Design review: a 65-residue minibinder against an Actinomycetes AHSA1-like domain

The target was the Activator of Hsp90 ATPase homologue 1/2-like C-terminal domain-containing protein from Actinomycetes; the sequence used may be one domain of it.

Target sequence: MDHLLSTALGASTRRSRDLLHPPERNERNGIMSETSETTETIGLRLQRQLAATPEEVFDAYTDAEKQKIWFSILDEEPGVVEIEVDLRVGGTQTAVWGPDRDTLFRETQTFLEIDRPNRLVTESTGSEPDGNSMTTHIVMTFEANDGGTLVTVEQTGFPTPEVRDFFETMAWVGGFDRLEVYLVRYAGA

Starting minibinder sequence: MSEQEKEELKKLDEFQDRFLENPDEGFDLIKKLVFNYPGRFASGPERKKKFEKFKKKIEEIEKER

A model of the two together, with the target as the first chain:
Amino acid sequence: MDHLLSTALGASTRRSRDLLHPPERNERNGIMSETSETTETIGLRLQRQLAATPEEVFDAYTDAEKQKIWFSILDEEPGVVEIEVDLRVGGTQTAVWGPDRDTLFRETQTFLEIDRPNRLVTESTGSEPDGNSMTTHIVMTFEANDGGTLVTVEQTGFPTPEVRDFFETMAWVGGFDRLEVYLVRYAGA
Amino acid sequence: MSEQEKEELKKLDEFQDRFLENPDEGFDLIKKLVFNYPGRFASGPERKKKFEKFKKKIEEIEKER
């Protein structure tokens, strides 16, 4: 994925992890306990239909050699792109990229759950050259649909609504467009 | 252009307009992403055009700060 990184690893969100009253449920439906909506997790949800099987889409998203191709597939001057993947729970996929070696961004997704080809859960940490970082939680699902795959992404933990909007309108869309072009050219045969 | 692509371009315009009218604490992060990434967010000619316009507006804001 072509995530960009930033960091606002201030002390700010540290405390939100300890739930003395678990989210949301408390409660069910007809009942009121939707407490998780007030916990202030900034997130996004996107979908994209792709013309390939769930296995092909999942593999393009998680295979280093395929990522190297689609990550830059629409760029005239791709700069630096280095991708590594260790696809197992507790492993990581890492993209290092930037205009040149003096300005490199890094995104590392730690695999929390892998159910190939249906579902992938990661914790994504992006960092800037100066050491700042941002951590988000990503759930991706890959459902067979209409002769291809409907990918759904839910990502939470953004530091501000503006960073979330950048990911929702620019980063994910750009990545999906590149993945789409890749799949049309290389998948399916 | 597909209906999904039209809707995505509309959302992009709305985000860029809101962001440029009222920059906040996310400005520095988004500036770094926009200026240091070699255009990976700019897939296709319409998005490329909007991306370059966005960069120029950010530069103008920086000069006035």

All the structures and outcomes below came from computation, not from experiment, so whether any of these designs really binds is unknown.

The site centred on a target helix running from about E162 to E180. One face offered greasy residues (F166, M170, A171, V173) and its edges carried acids (E162, D165, D177, E180). Around it lay the strand residues Q47, R48, W97 and F105, and a loop region near F71 and D75. The starting binder met this surface with three helices and the loops between them. Helix 1 placed L12 and F15 on the greasy face, with E8 paired to the target's R48 and R18 to its D165. Helix 2 added L29, I30 and L33. The loop from Y37 to S43 ran past W97, F71 and D177, and helix 3 contributed R47 and F51. Each variant below changed the best design so far, called the incumbent, and was compared with it.

1. The first variant carried the substitution G44K, in the loop before helix 3. It was predicted to be helpful, and K44 was carried forward. G44 had made no steady contact with the target. K44 lay against the target's D177 and formed a salt bridge with it. The likely reason is charge: a lysine suits a spot beside an acid, where glycine has no side chain to offer.

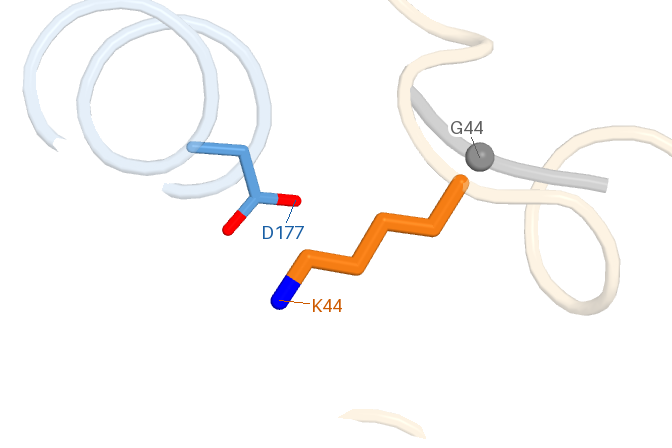
Close-up of G44K beside target residue D177, with the old side chain in gray, the new one in orange and the target's residues in blue. The close-ups each come from a single predicted structure, whose polar contacts are dashed; the text counts only contacts that most of the models share.

2. The next substitution was R47S, near the start of helix 3. Predicted binding was greatly reduced, so the incumbent kept R47. That arginine's side chain had hydrogen-bonded to the backbone of the target's T169 and rested against V173. S47 made no steady contact with the target, and the binder's S43 and F54 also lost packing, on D177 and M170 respectively. Serine was probably too short to replace what the arginine had been doing.

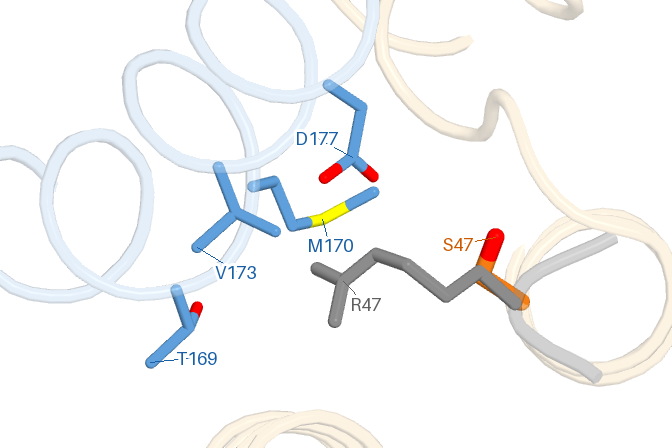
Close-up of R47S with target residues T169, M170, V173 and D177.

3. This variant combined Q4N, L12Q and F19L in helix 1 with E25K in the loop that follows it. Together they were expected to hurt badly, and none was kept. Q4 had hydrogen-bonded to the backbone of the target's Q47; N4 had no steady contact. Q12 still touched T169 and M170 and gained a hydrogen bond to the T169 backbone, L19 stayed against E162, and K25 packed on T160. Elsewhere, E8 lost both its salt bridge with R48 and its packing on V173. The shorter N4 may have contributed, but the four changes cannot be separated.

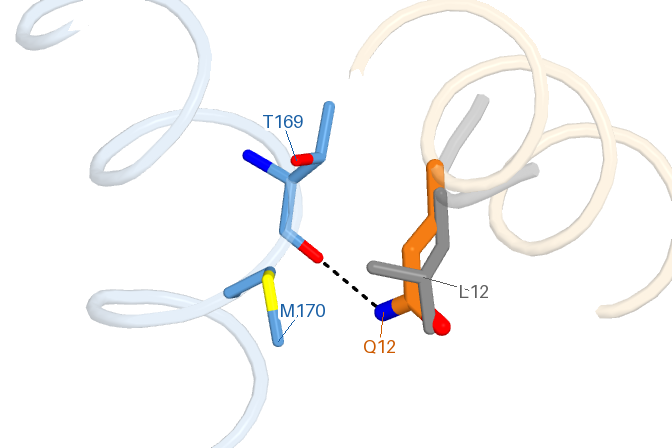
Close-up of L12Q with target residues T169 and M170.

4. R47N returned to the arginine at the start of helix 3. It was predicted to be strongly harmful, and the incumbent stood. R47 had joined the T169 backbone to the V173 surface; with N47, the prediction no longer settled on a reliable placement of the binder, so no replacement contacts can be described. Asparagine is polar but short and uncharged, which plausibly left it a poor stand-in.

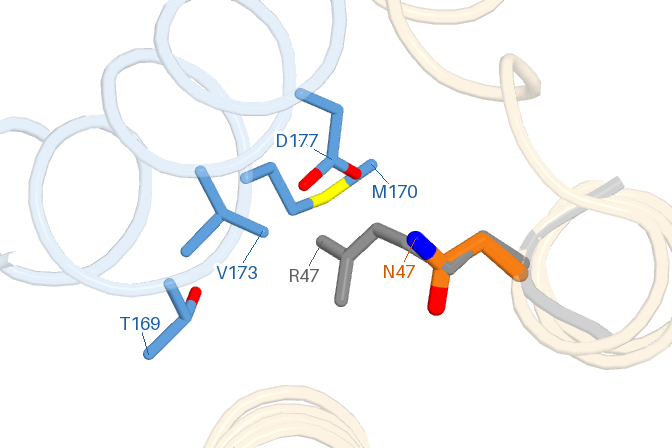
Close-up of R47N with target residues T169, M170, V173 and D177.

5. R47Q put a longer polar side chain at the same position. Predicted binding was again much reduced, and R47 stayed. Q47 made only marginal contact with the target's V173 and D177, and the hydrogen bond to the T169 backbone was gone. K11 gained a salt bridge with E168, while N36 lost its packing on F105 and K44 its packing on D177. Glutamine restored some length but not the positive charge, which may be part of what this position needs.

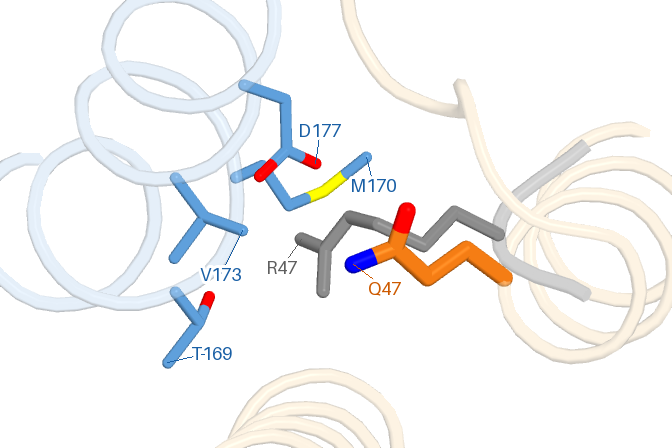
Close-up of R47Q with target residues T169, M170, V173 and D177.

6. Four substitutions came together here: K32L and L33N in helix 2, K44Y in the loop, and R47M in helix 3. The combination was expected to hurt severely, and the incumbent was unchanged. Before the edits, K32 had paired with the target's E128 and D130, L33 had packed on F166, K44 had engaged D177, and R47 had held the T169 backbone and V173. Afterwards the binder had no dependable predicted placement. The set gave up charge beside acids and put a polar side chain against a phenylalanine, but which change mattered most is unresolved.

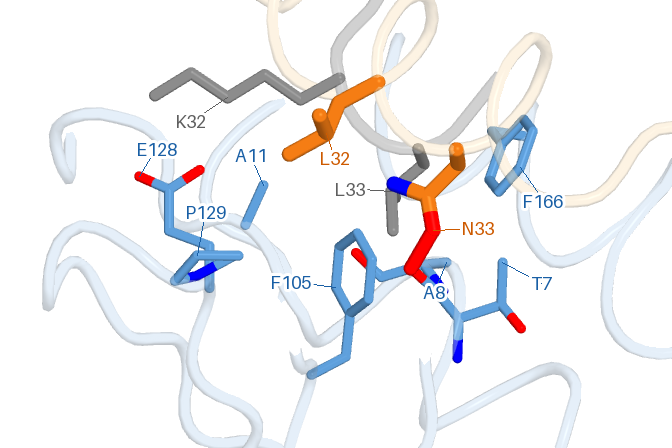
Close-up of K32L and L33N with target residues T7, A8, A11, F105, E128, P129 and F166.

7. E25Q altered the loop between helices 1 and 2. It was predicted to be harmless, with no gain, so E25 remained in the incumbent. E25 had only grazed the target's T160 and E162, whereas Q25 packed on both. Y37 also gained a hydrogen bond to W97 and packing on F105. Removing a negative charge near E162 might have been expected to help, yet the added contacts brought no predicted improvement.

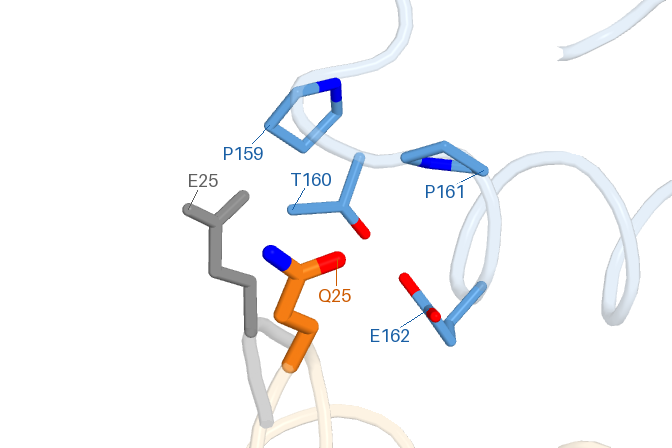
Close-up of E25Q with target residues P159, T160, P161 and E162.

8. F41H exchanged one aromatic ring for another in the loop before helix 3. Predicted binding was improved, and H41 joined K44 in the incumbent. Both F41 and H41 packed on the target's F166, M170 and A171, so the immediate contacts hardly differed. L33 gained packing on F167. Histidine is more polar than phenylalanine while still aromatic, but the contacts do not show why it was favored.

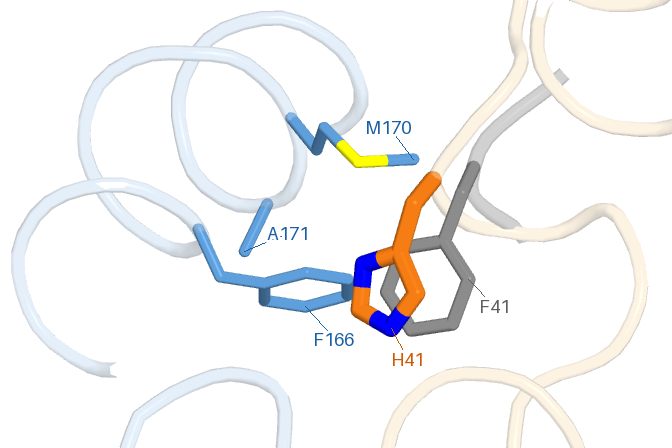
Close-up of F41H with target residues F166, M170 and A171.

9. P23V changed the loop after helix 1. It was expected to hurt a great deal, and P23 was retained. The proline had made no steady contact with the target, so no lost contact of its own explains the result. With V23 the binder could not be placed reliably. Proline restricts the backbone in a way valine does not, so its role may have been to shape the loop rather than to touch the target.

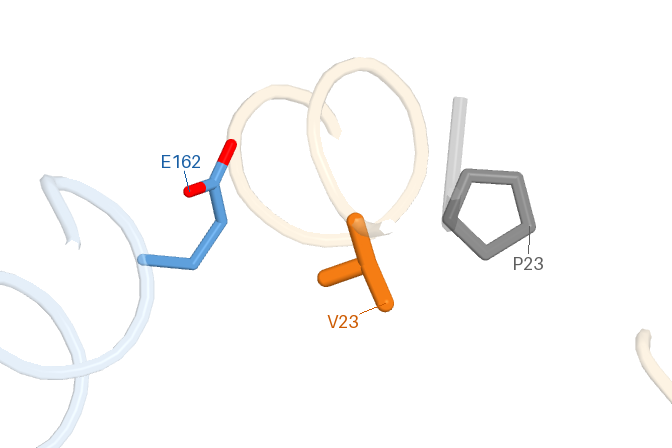
Close-up of P23V, with the variant laid onto the earlier design's pose, near target residue E162.

10. N36F replaced a small polar residue at the end of helix 2 with a large aromatic one. It was predicted to be harmful, and N36 stayed. Both side chains packed on the target's F105, and R40 even gained a hydrogen bond to the backbone of P78. The listed contacts therefore do not account for the loss; the extra bulk of phenylalanine may have been poorly accommodated.

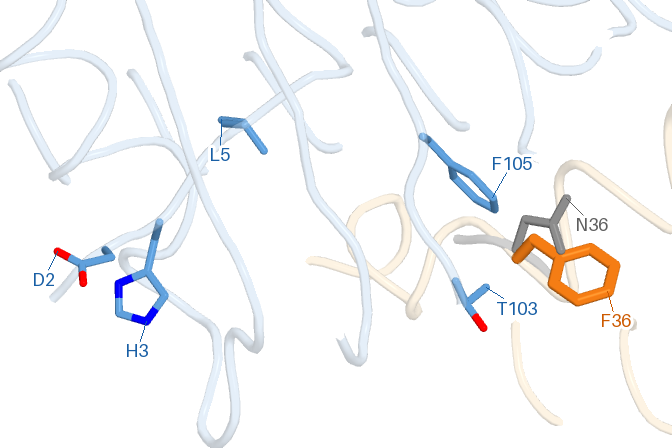
Close-up of N36F with target residues D2, H3, L5, T103 and F105.

11. This variant joined E8D in helix 1 to Y37H, H41F and K44N in the loop. Predicted binding was reduced, and all four were dropped. D8 lost the salt bridge with the target's R48 and kept only a faint contact with V173. H37 still packed on W97 and F105 but lost its contacts with S6, including a hydrogen bond to that residue's backbone. F41 covered the same three residues as H41, and N44 gave up a salt bridge with E180. The binder also shifted, and Q4 lost its hydrogen bond to the Q47 backbone. Weakened charge pairing is a plausible factor, though no single edit can be blamed.

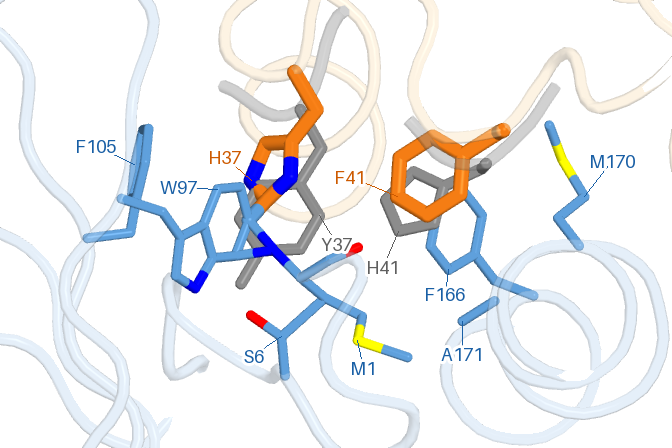
Close-up of Y37H and H41F with target residues M1, S6, W97, F105, F166, M170 and A171.

12. E25W placed a large aromatic side chain in the loop after helix 1. It was expected to hurt, and the incumbent kept E25. The glutamate had packed on the target's E162; W25 found no steady contact. Losses appeared elsewhere too: Q4 from the Q47 backbone, F15 from M170 and L33 from F167. The bulky tryptophan may have disturbed neighboring contacts without making its own.

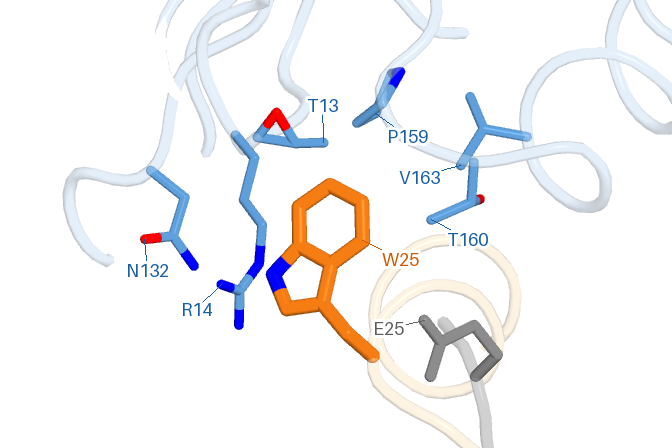
Close-up of E25W, with the old binder laid onto the new pose, near target residues T13, R14, N132, P159, T160 and V163.

13. K11Q and F15H in helix 1, A42G in the loop and F51L in helix 3 were tried together. Predicted binding was greatly reduced, and none was adopted. F15 had packed on the target's E162, D165, F166, T169 and M170; H15 kept only D165 and T169. Q11 grazed T169 as K11 had, G42 lost a slight contact with R178, and L51 still packed on M170. The binder shifted, and I30, L33 and H41 each lost packing. Swapping a greasy ring for a more polar one at position 15 probably weakened the hold on F166 and M170, but the variant does not isolate that effect.

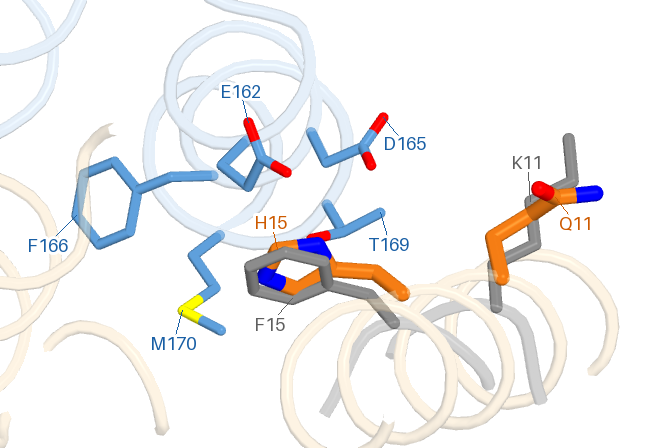
Close-up of K11Q and F15H with target residues E162, D165, F166, T169 and M170.

14. Here G26N in helix 2, R40K in the loop, and F51V and I58L in helix 3 were combined. The set was predicted to be helpful, and all four were carried forward. N26 packed on the target's T160 and E162 and hydrogen-bonded to E162, where G26 had barely reached T160. K40 exchanged R40's packing on W97 for packing on F71, a hydrogen bond to F71's backbone and a salt bridge with D75; the hydrogen bond from its own backbone to R178 remained. V51 still packed on M170, and position 58 had no steady contact before or after. The binder shifted, gaining some contacts and losing others. New polar contacts at 26 and 40 may have helped, but the credit belongs to the set.

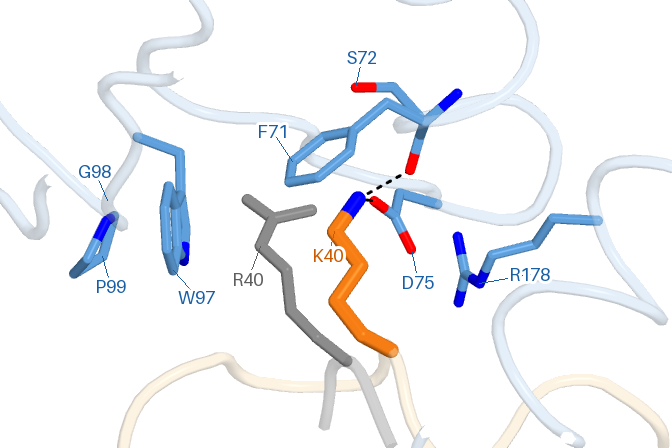
Close-up of R40K with target residues F71, S72, D75, W97, G98, P99 and R178.

15. Y37L replaced an aromatic loop residue with an aliphatic one. Predicted binding was unchanged, so Y37 stayed. Y37 had packed on the target's L4 and W97; L37 kept L4 and exchanged W97 for F166 and A171. The binder moved, L12 gained packing on T169, and K44 lost its salt bridge with D177. Both side chains can cover greasy surface, which may explain why the exchange came out even.

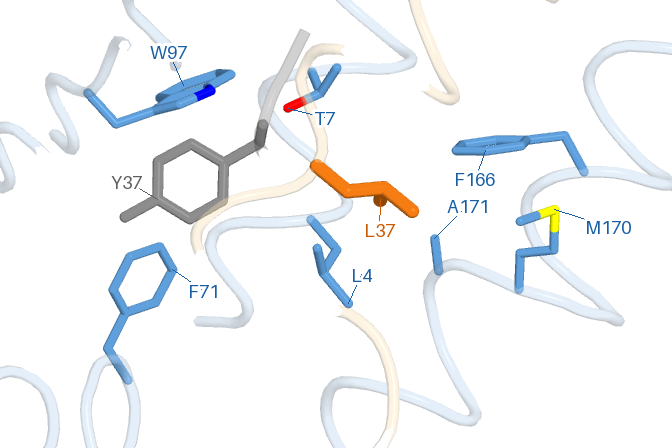
Close-up of Y37L with target residues L4, T7, F71, W97, F166, M170 and A171.

16. R47I set a branched, greasy side chain at the start of helix 3. It was predicted to be severely harmful, and the incumbent held on to R47. The arginine had again been hydrogen-bonding to the T169 backbone and packing on V173. With I47, no trustworthy placement emerged. Isoleucine could suit V173, but its side chain cannot hydrogen-bond, a likely shortcoming here.

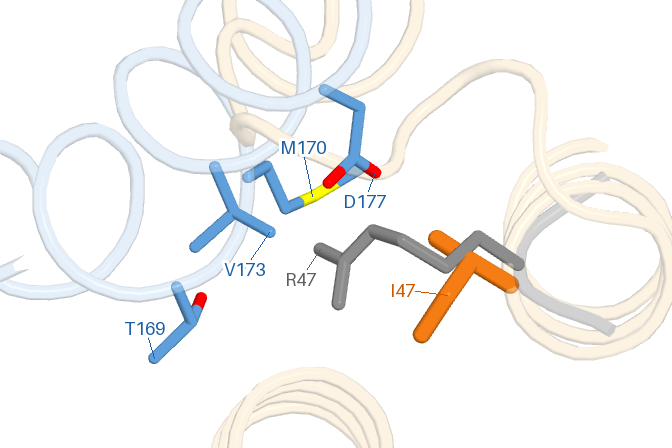
Close-up of R47I, with the variant laid onto the earlier design's pose, near target residues T169, M170, V173 and D177.

17. R18K kept the positive charge on helix 1 but changed the group that carries it. It was predicted to be harmless, neither better nor worse, so R18 remained. R18 had formed a salt bridge with the target's D165; K18 made no steady contact. The binder shifted slightly in its contacts, with Y37 leaving L4. Since the outcome held without the salt bridge, that pairing appears dispensable in the predictions.

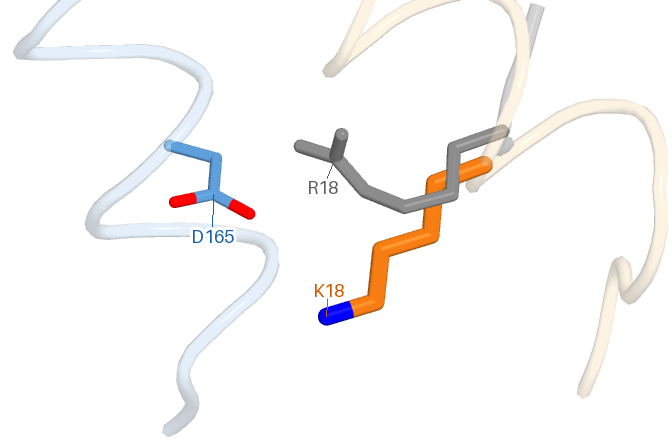
Close-up of R18K with target residue D165.

The overall best was therefore the incumbent from the fourteenth variant, carrying G44K, F41H, G26N, R40K, F51V and I58L. Its predicted binding was far better than the starting design's, and its placement on the target was predicted with confidence.

Final minibinder sequence: MSEQEKEELKKLDEFQDRFLENPDENFDLIKKLVFNYPGKHASKPERKKKVEKFKKKLEEIEKER

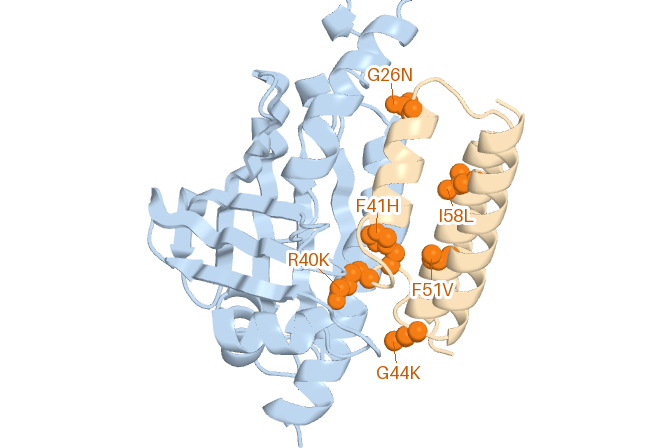
The whole final complex, with the target in pale blue, the binder in pale orange and the side chains that differ from the start shown as orange spheres.

What the predictions favor is a binder that covers the greasy face of the target's helix while placing suitable charges at its edges. The clearest requirement was arginine at position 47, reaching the T169 backbone and V173. Serine, asparagine, glutamine and isoleucine each failed badly there alone, and methionine failed within a group. Neither polarity nor greasiness alone was enough.

Around F166 and M170, the predictions favor keeping L12, F15 and L33, although their replacements were tested only in groups. Position 41 favored histidine over phenylalanine, for reasons the contacts leave open. Position 51 kept touching M170 as phenylalanine, leucine or valine; valine belongs to the best design, but its own effect was never isolated. Position 37 tolerated tyrosine or leucine equally.

Near D177 and E180, lysine at 44 was favored over glycine. Keeping E8 opposite R48 and Q4 on the Q47 backbone is sensible but less certain, because both were altered only in groups. N26 beside E162 and K40 beside F71 and D75 are promising on the same terms. At position 18, either arginine or lysine served.

The predictions advise against bulky aromatics at 25 and 36, where tryptophan and phenylalanine respectively were harmful; glutamate or glutamine suited 25, and asparagine suited 36. They also advise keeping P23, even though it makes no steady contact: a residue can matter to a predicted interface without touching the target.